The target is Activator of Hsp90 ATPase homologue 1/2-like C-terminal domain-containing protein, from bacteria.

Target sequence: MDLAHVSDAVTSTVKIEPGAMFMRITVETTVAAPIDQVWRAYTTPDDIVKWNAASDDWHTTKATVDLREGGIFSSRMEAKDGSMGFDFAGTYTKIVEHKLIEYAFGDRKAEVEFVPGSNGIVVRVVFDSEPTHSVEQQQGGWQAILDNFARYVEAKQKTS

Starting minibinder sequence: MSEREILDVLLTFDRLLASGDYSPDAIEALYEFFRALARNQSDEEVEEVLEELERVSKRAYEAARRIWDRVKQ

Predicted starting complex, target first:
């Protein structure tokens, strides 16, 4: 039972921090590529615009990254029909090259770990939930983006 | 922003999020949109838009109401 076991690996953890109350949700994927390629694709604006797709109706048209503690990242998300666009932005709160990125966005936080595994690099994301959508919806959306990332990196490696 | 423009933005976000995929970036953009409304619009103006949104789309209203209430706390 492959999907049930994948779903069992994703957990929800309630954490209470000063000034905020969130559930913590974990998603992960394995990327069959060397760590330097995985890290570069995750942190390079030209790559981010290609894998950070919201849905078929939207695309990321610009990204910026100042990869340091206190650095700002942003992306421009636009509807493909031209009707609307928004910036999404956050602040890096911890960077350990090839191992860990922590960042804040709105009143929420996320952590991204890069862990060597038997089949490549395990990229594990733990993020604060938001109250509007179910845990399953949020988990599914974050997991889908992470799987897009894995496919992107693996495809790029094969063509290089 | 006019009430019509706000309504159109909220309906566009609703269509995006209803496409079957939760989008972390889109939902954070929607939260930031409401934070901007809190800074730049009166609460009465926003409540009037939410009342009209409810008449047009209950799904869009329920999401927007939860976010607005959180932003205003």
């Amino acid at each position: 039972m492959d999907l049930a076991h994948v779903s069992d690996a994703v957990t929800s953890t309630v954490k209470i921090e000063p000034g905020a109350m969130f559930m913590r949700i974990t998603v992960e994927t394995t990327v069959a590529a060397p760590i330097d390629q995985v890290w570069r694709a995750y942190t390079t604006p030209d790559d981010i615009v290609k894998w950070n797709a919201a849905s078929d109706d939207w695309h990321t048209t610009k990204a910026t990254v100042d990869l340091r503690e206190g650095g700002i990242f942003s992306s421009r998300m636009e509807a493909k029909d031209g009707s609307m666009g928004f910036d999404f932005a956050g602040t890096y709160t911890k960077i350990v090259e090839h191992k860990l990125i922590e960042y804040a966005f709105g009143d929420r936080k996320a952590e991204v770990e890069f862990v060597p595994g038997s089949n490549g690099i395990v990229v594990r994301v733990v993020f604060d939930s938001e109250p509007t959508h179910s845990v399953e919806q949020q988990q599914g959306g974050w997991q889908a983006i992470l799987d897009n990332f894995a496919r992107y990196v693996e495809a790029k490696q094969k063509t290089s | 922003m006019s009430e019509r423009e706000i309504l159109d933005v909220l309906l566009t976000f609703d269509r995006l999020l209803a496409s079957g995929d939760y989008s972390p970036d889109a939902i954070e953009a929607l939260y930031e949109f409401f934070r901007a409304l809190a800074r730049n619009q009166s609460d009465e103006e926003v409540e009037e838009v939410l009342e009209e949104l409810e008449r047009v789309s209950k799904r869009a209203y329920e999401a927007a109401r939860r976010i607005w209430d959180r932003v205003k706390q």

All structures and changes in binding described here are computational predictions, not laboratory measurements.

## Design 1: Tyr22→Asp

Binder Tyr22, in the loop between helices 1 and 2, rests against target His133 and Gln137. In the prediction, Tyr22→Asp seems to diminish affinity greatly. The variant cannot be placed reliably on the target, so its contacts are unknown. A short, charged side chain probably cannot replace the packing surface of the ring. The starting design remains the running best.

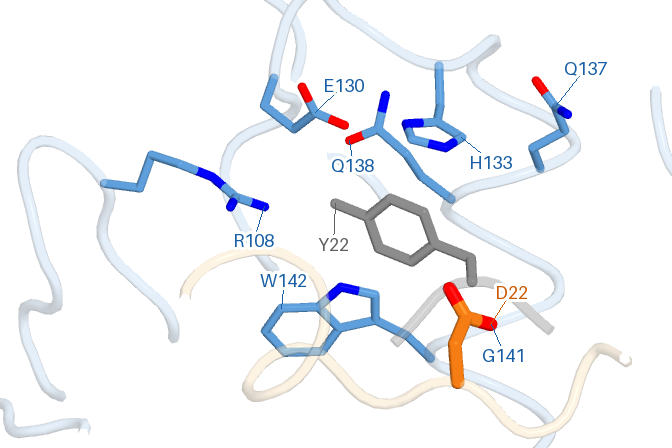
Binder Tyr22→Asp, with the old side chain gray, the new one orange, and target Arg108, Glu130, His133, Gln137, Gln138, Gly141 and Trp142 blue. The close-ups each come from a single predicted structure, whose polar contacts are dashed; the text goes by what most predictions agree on, which may be fewer bonds.

## Design 2: Thr12→Glu

Thr12, on binder helix 1, touches target Met84. With Thr12→Glu, predicted binding drops. No dependable pose emerges, although a carboxylate may be poorly suited to lie beside the nonpolar methionine. Thr12 is retained.

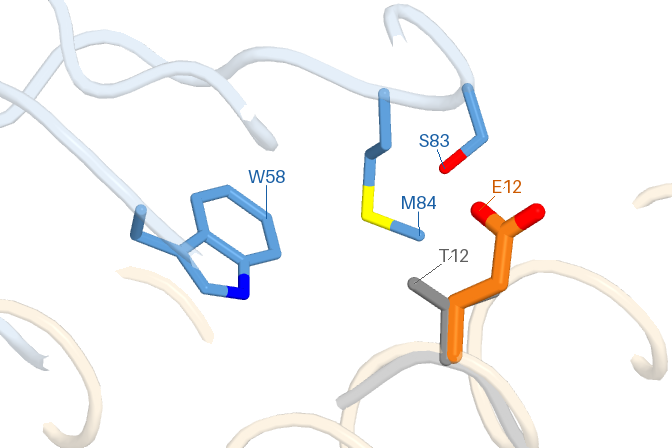
The Thr12→Glu variant laid onto the earlier design's pose, with target Trp58, Ser83 and Met84.

## Design 3: Tyr31→His

Tyr31, on binder helix 2, lies against target Glu130 and hydrogen-bonds to both Glu130 and Thr132. Modelled in complex with the target, the Tyr31→His variant is seemingly a weaker binder. Its placement is too uncertain to assign contacts, but histidine may be too short to reach polar partners from this position. Tyr31 stays.

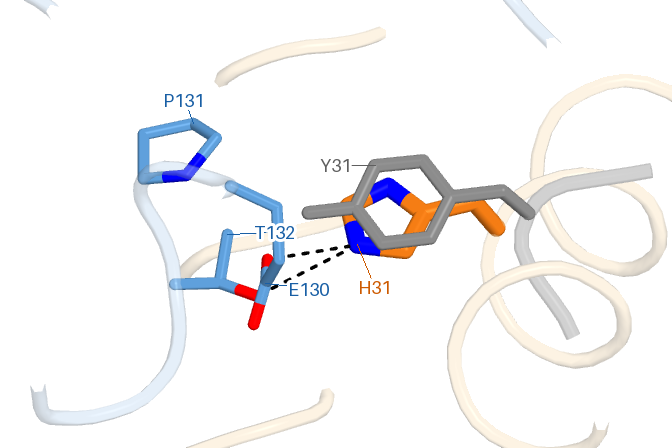
Binder Tyr31→His beside target Glu130, Pro131 and Thr132.

## Design 4: Asp25→His

Asp25, early in binder helix 2, hydrogen-bonds to target Asn52 and touches Phe88. Asp25→His seems to enhance predicted affinity greatly. Histidine keeps the hydrogen bond and packs against target Asn52, Met77, Phe86, Phe88 and Ile145, while binder Arg35 gains a salt bridge to target Asp107. The larger side chain probably fills this mostly hydrophobic pocket better while still satisfying its polar asparagine. This design becomes the running best.

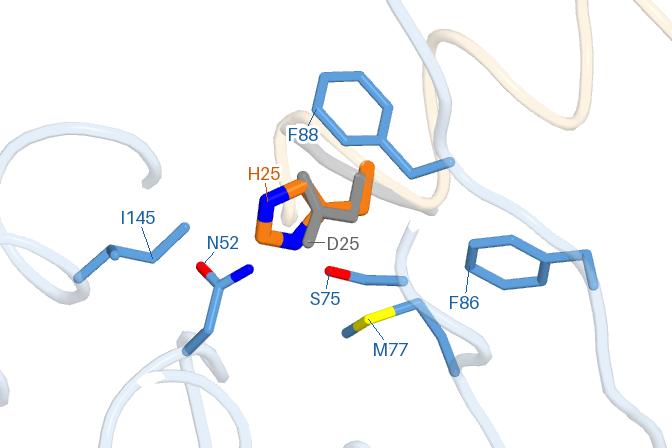
Binder Asp25→His among target Asn52, Ser75, Met77, Phe86, Phe88 and Ile145.

## Design 5: Tyr22→Phe

In the running best, binder Tyr22 contacts target His133 and Gln137 and hydrogen-bonds to the latter. Given Tyr22→Phe, computed binding falls. The ring still meets both residues and adds target Gln138, and binder Asp21 now touches target Ser55, but the hydrogen bond is gone. Because phenylalanine lacks only the hydroxyl, that group appears to matter on this polar surface. The mutation is dropped.

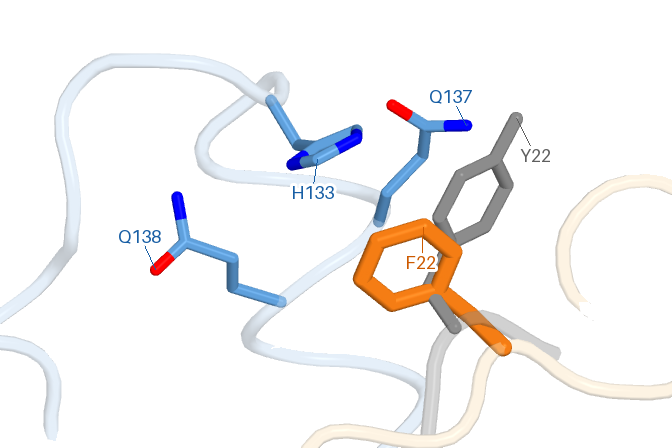
Binder Tyr22→Phe with target His133, Gln137 and Gln138.

## Design 6: Ser23→Asn

Ser23, in the binder loop preceding helix 2, only grazes target Ala54. The modelled Ser23→Asn variant appears to be a stronger binder. Asparagine makes fuller contact with Ala54, suggesting that its extra length closes a small gap while keeping the loop polar. Asn23 joins His25 in the running best.

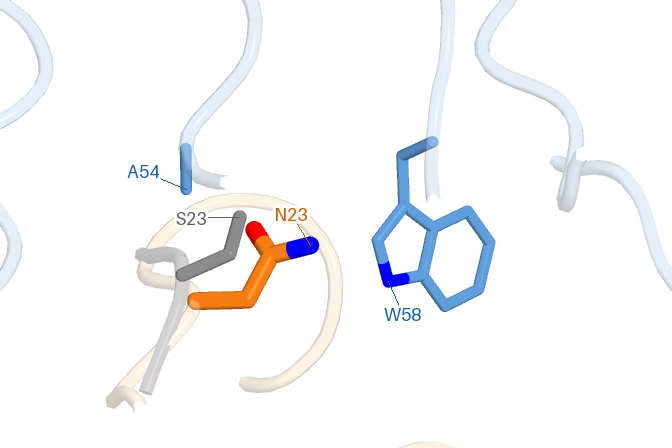
Binder Ser23→Asn near target Ala54 and Trp58.

## Design 7: His25→Asn

Binder His25 hydrogen-bonds to target Asn52 in the pocket lined by Met77, Phe86, Phe88 and Ile145. His25→Asn is predicted to diminish affinity. Asparagine preserves the hydrogen bond and the contacts with Met77 and Phe88, but no longer reaches Phe86 or Ile145. Binder Phe13 picks up a contact with target Phe86, apparently without compensating. A hydrogen bond from a short side chain thus seems insufficient here, and His25 is kept.

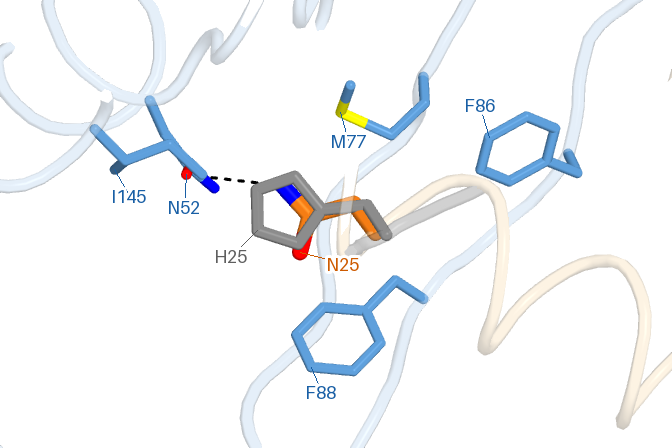
Binder His25→Asn among target Asn52, Met77, Phe86, Phe88 and Ile145.

## Design 8: Tyr31→Lys

Binder Tyr31 hydrogen-bonds to target Glu130 and Thr132 and lies against Glu130 and Pro131. With Tyr31→Lys, predicted binding stays about level. Lysine instead forms a salt bridge with target Asp107, close to the like charge of target Arg108, and the pose shifts. Binder Val9, Thr12 and Leu17 gain contacts with target Met84, Trp58 and His133, respectively. Binder Arg15 loses target Asp81 and Ser83, and binder Leu16 loses target Ala79. These gains and losses plausibly cancel, and the running best is unchanged.

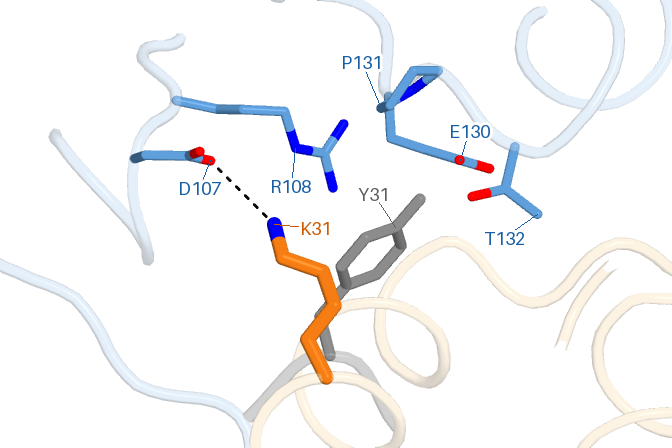
Binder Tyr31→Lys with target Asp107, Arg108, Glu130, Pro131 and Thr132.

## Design 9: Ile27→Leu

Ile27, on binder helix 2, sits against target Glu130 and His133. In the modelled complex, the Ile27→Leu variant is seemingly a much weaker binder. Leucine touches the same residues, yet binder His25 loses its hydrogen bond to target Asn52 and its contact with Ile145. The altered branching may change how helix 2 is seated, so that a conservative substitution disturbs the nearby pocket. Ile27 is retained.

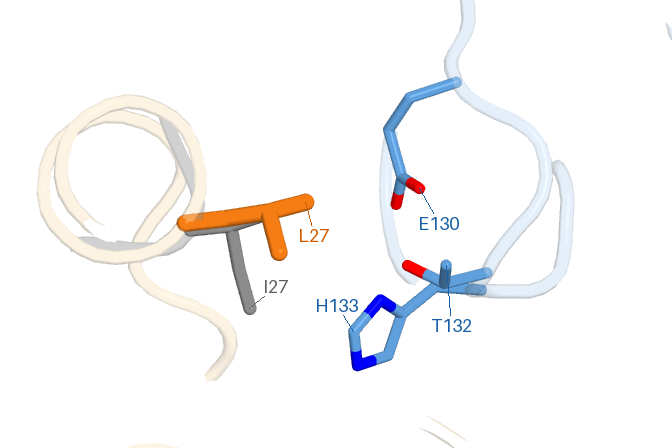
Binder Ile27→Leu beside target Glu130, Thr132 and His133.

## Design 10: Phe13→Val, Ala29→Ile and Ile67→Thr

Binder Phe13 (helix 1), Ala29 (helix 2) and Ile67 (helix 4) touch target Met84, Phe86 and Thr132, respectively. Together, Phe13→Val, Ala29→Ile and Ile67→Thr seem to diminish computed affinity sharply. Val13 and Ile29 keep the same partners. Target Thr132 gains hydrogen bonds with binder Thr67 and, through its backbone, binder Arg66, plus a contact with binder Ile27. However, binder Asn23 and His25 part from target Ala54 and Phe86, respectively. Added bulk at position 29 could crowd His25 away from Phe86, but no single mutation can be blamed. None is carried forward.

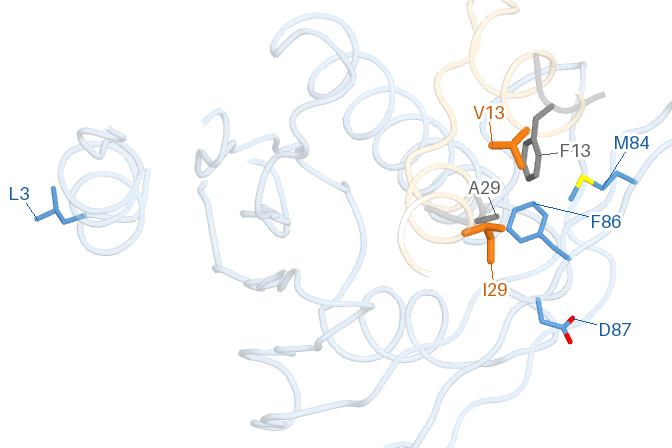
Binder Ala29→Ile and Phe13→Val with target Leu3, Met84, Phe86 and Asp87.

## Design 11: Glu28→Arg

Glu28, on binder helix 2, lies against target Phe88 and Phe105 and forms a salt bridge with Arg108. Given Glu28→Arg, predicted binding drops steeply. Arginine retains only the Phe105 contact. Binder Tyr31, Arg66 and Arg70 also lose their packing against target Glu130, Thr132 and Phe22, respectively. Reversing the charge beside Arg108 probably turns attraction into repulsion and loosens this side of the interface. Glu28 stays.

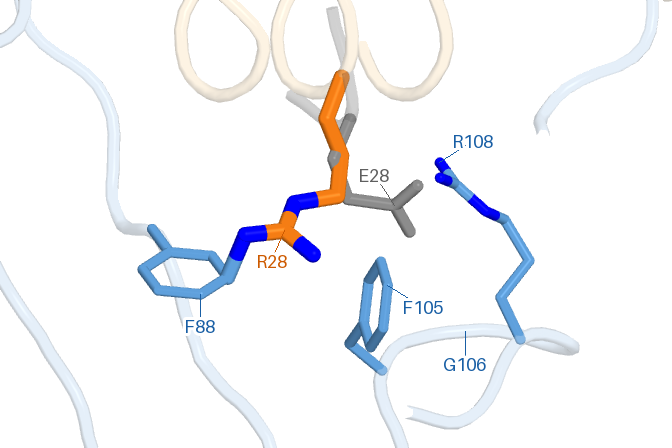
Binder Glu28→Arg with target Phe88, Phe105, Gly106 and Arg108.

## Design 12: Ile67→Val

Ile67, on binder helix 4, contacts target Thr132. Modelled with the target, the Ile67→Val variant is seemingly no different as a binder. The shorter valine only brushes Thr132, while binder Thr12 gains a contact with target Ser83. Packing at position 67 therefore appears to contribute little. The running best is unchanged.

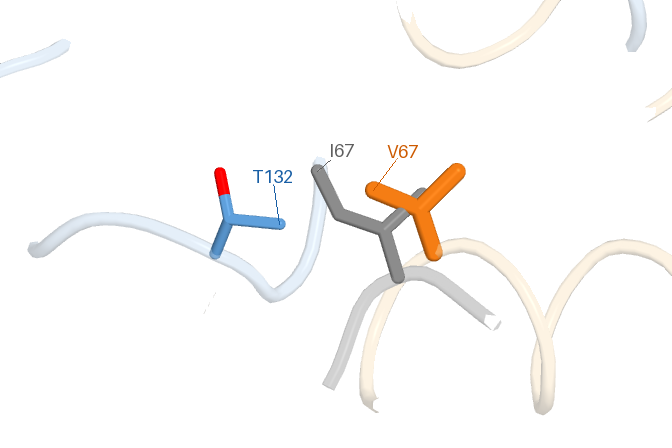
Binder Ile67→Val beside target Thr132.

## Design 13: Asp21→Gly, Glu32→Asn and Ile67→Val

Binder loop residue Asp21 has no consistent target partner. Glu32, on binder helix 2, scarcely reaches target Gly106, and binder Ile67 touches target Thr132. In combination, Asp21→Gly, Glu32→Asn and Ile67→Val seem to enhance predicted affinity. Neither Gly21 nor Asn32 engages the target steadily, and Val67 only skims Thr132. Elsewhere, the backbone of binder Gly20 gains a hydrogen bond to target Asp57, and binder Asn23 and Thr12 reach target Trp58 and Ser83, respectively. Binder Ile27 loses target His133.

Glycine may let the loop settle closer, and removing acidic side chains may ease repulsion from target Asp57 and Asp107. Since Ile67→Val alone is neutral, the gain probably involves one or both of the other mutations. All three enter the running best.

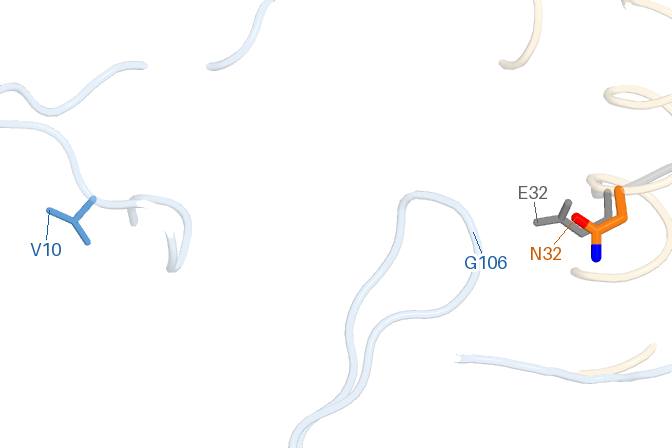
Binder Glu32→Asn with target Val10 and Gly106.

## Design 14: Phe13→Val, Arg15→Ala and His25→Phe

On binder helix 1, Phe13 touches target Met84, and Arg15 makes a salt bridge to target Asp81 and a hydrogen bond to Ser83. Binder His25 occupies the pocket at target Asn52. With Phe13→Val, Arg15→Ala and His25→Phe, computed binding falls sharply. Val13 still touches Met84, Ala15 makes no lasting contact, and Phe25 preserves the pocket packing without the hydrogen bond. Binder Tyr22 loses packing against target Glu130, although binder Ile27 regains target His133 and binder Tyr31 bonds to target Thr132. The lost polar interactions are a plausible cause, but the three effects cannot be separated. The design is set aside.

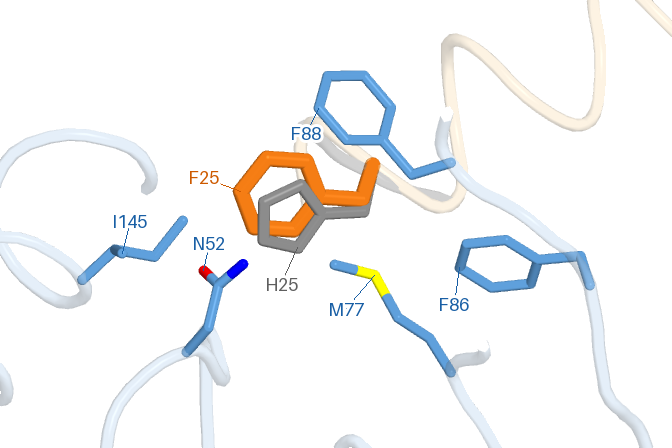
Binder His25→Phe among target Asn52, Met77, Phe86, Phe88 and Ile145.

## Design 15: Tyr22→Leu

Binder Tyr22 now hydrogen-bonds to target Glu130 and packs against Glu130, His133, Gln137, Gln138 and Gly141. The Tyr22→Leu variant is modelled as a far weaker binder. Leucine reaches only His133 and Gln137. Despite some new contacts along helix 2, binder Gly20 and His25 lose their hydrogen bonds to target Asp57 and Asn52, and binder Asn23 leaves target Ala54. Tyrosine probably helps position the whole loop, and it is retained.

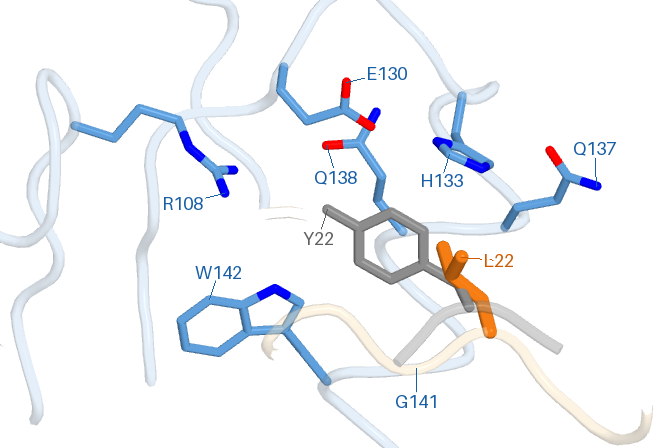
Binder Tyr22→Leu with target Arg108, Glu130, His133, Gln137, Gln138, Gly141 and Trp142.

## Design 16: His25→Glu

Binder His25 hydrogen-bonds to target Asn52 and also contacts Met77, Phe86, Phe88 and Ile145. His25→Glu seems to leave predicted affinity intact. Glutamate keeps the hydrogen bond and packs against Met77, Phe86 and Phe88. Unlike the shorter aspartate and asparagine, it reaches Phe86, suggesting that length and a polar tip matter more here than charge or aromaticity. The running best keeps His25.

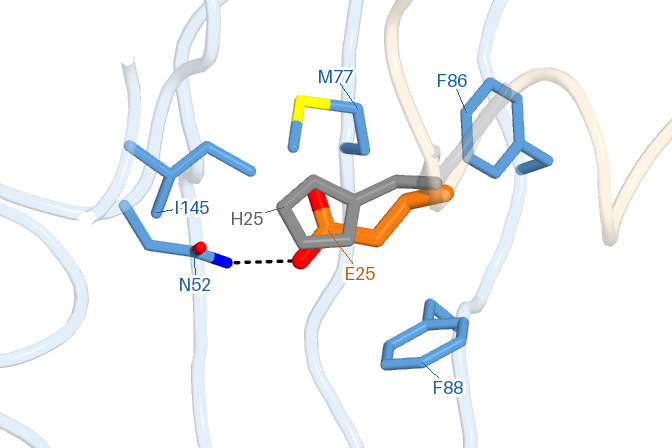
Binder His25→Glu among target Asn52, Met77, Phe86, Phe88 and Ile145.

## Overall result

Design 13 is the overall best and is predicted to bind far more strongly than the starting design, with a confidently modelled interface. It carries Asp21→Gly, Ser23→Asn, Asp25→His, Glu32→Asn and Ile67→Val.

Final sequence: MSEREILDVLLTFDRLLASGGYNPHAIEALYNFFRALARNQSDEEVEEVLEELERVSKRAYEAARRVWDRVKQ

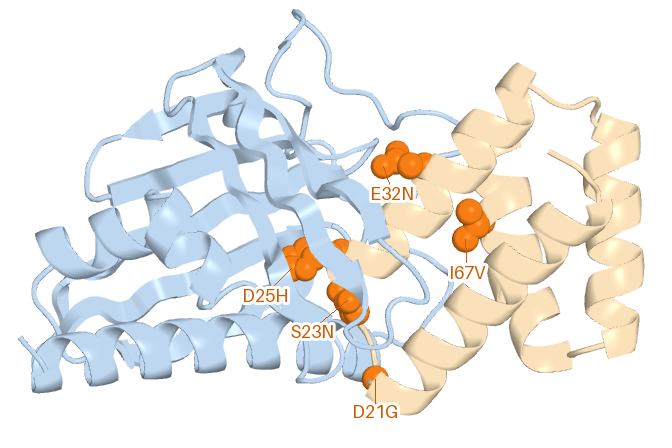
The final complex, with the target pale blue, the binder pale orange and the side chains that differ from the start as orange spheres.

The predictions favor an interface carried by binder positions 22 to 28. Position 22 prefers tyrosine, whose ring and hydroxyl both seem useful near target Glu130, His133 and Gln137, and position 23 prefers asparagine to serine. Position 25 suits histidine or glutamate, each long enough to reach target Phe86 while hydrogen-bonding to Asn52. Isoleucine is favored at position 27, as is glutamate at position 28, opposite target Arg108. Around this core, position 31 accepts tyrosine or lysine, position 67 accepts isoleucine or valine, and Gly21 and Asn32 are supported only as part of a combination.

The predictions argue against replacing binder Tyr22, shortening residue 25, using leucine at position 27 or reversing the charge at position 28. They also disfavor glutamate at position 12, beside target Met84, and histidine at position 31.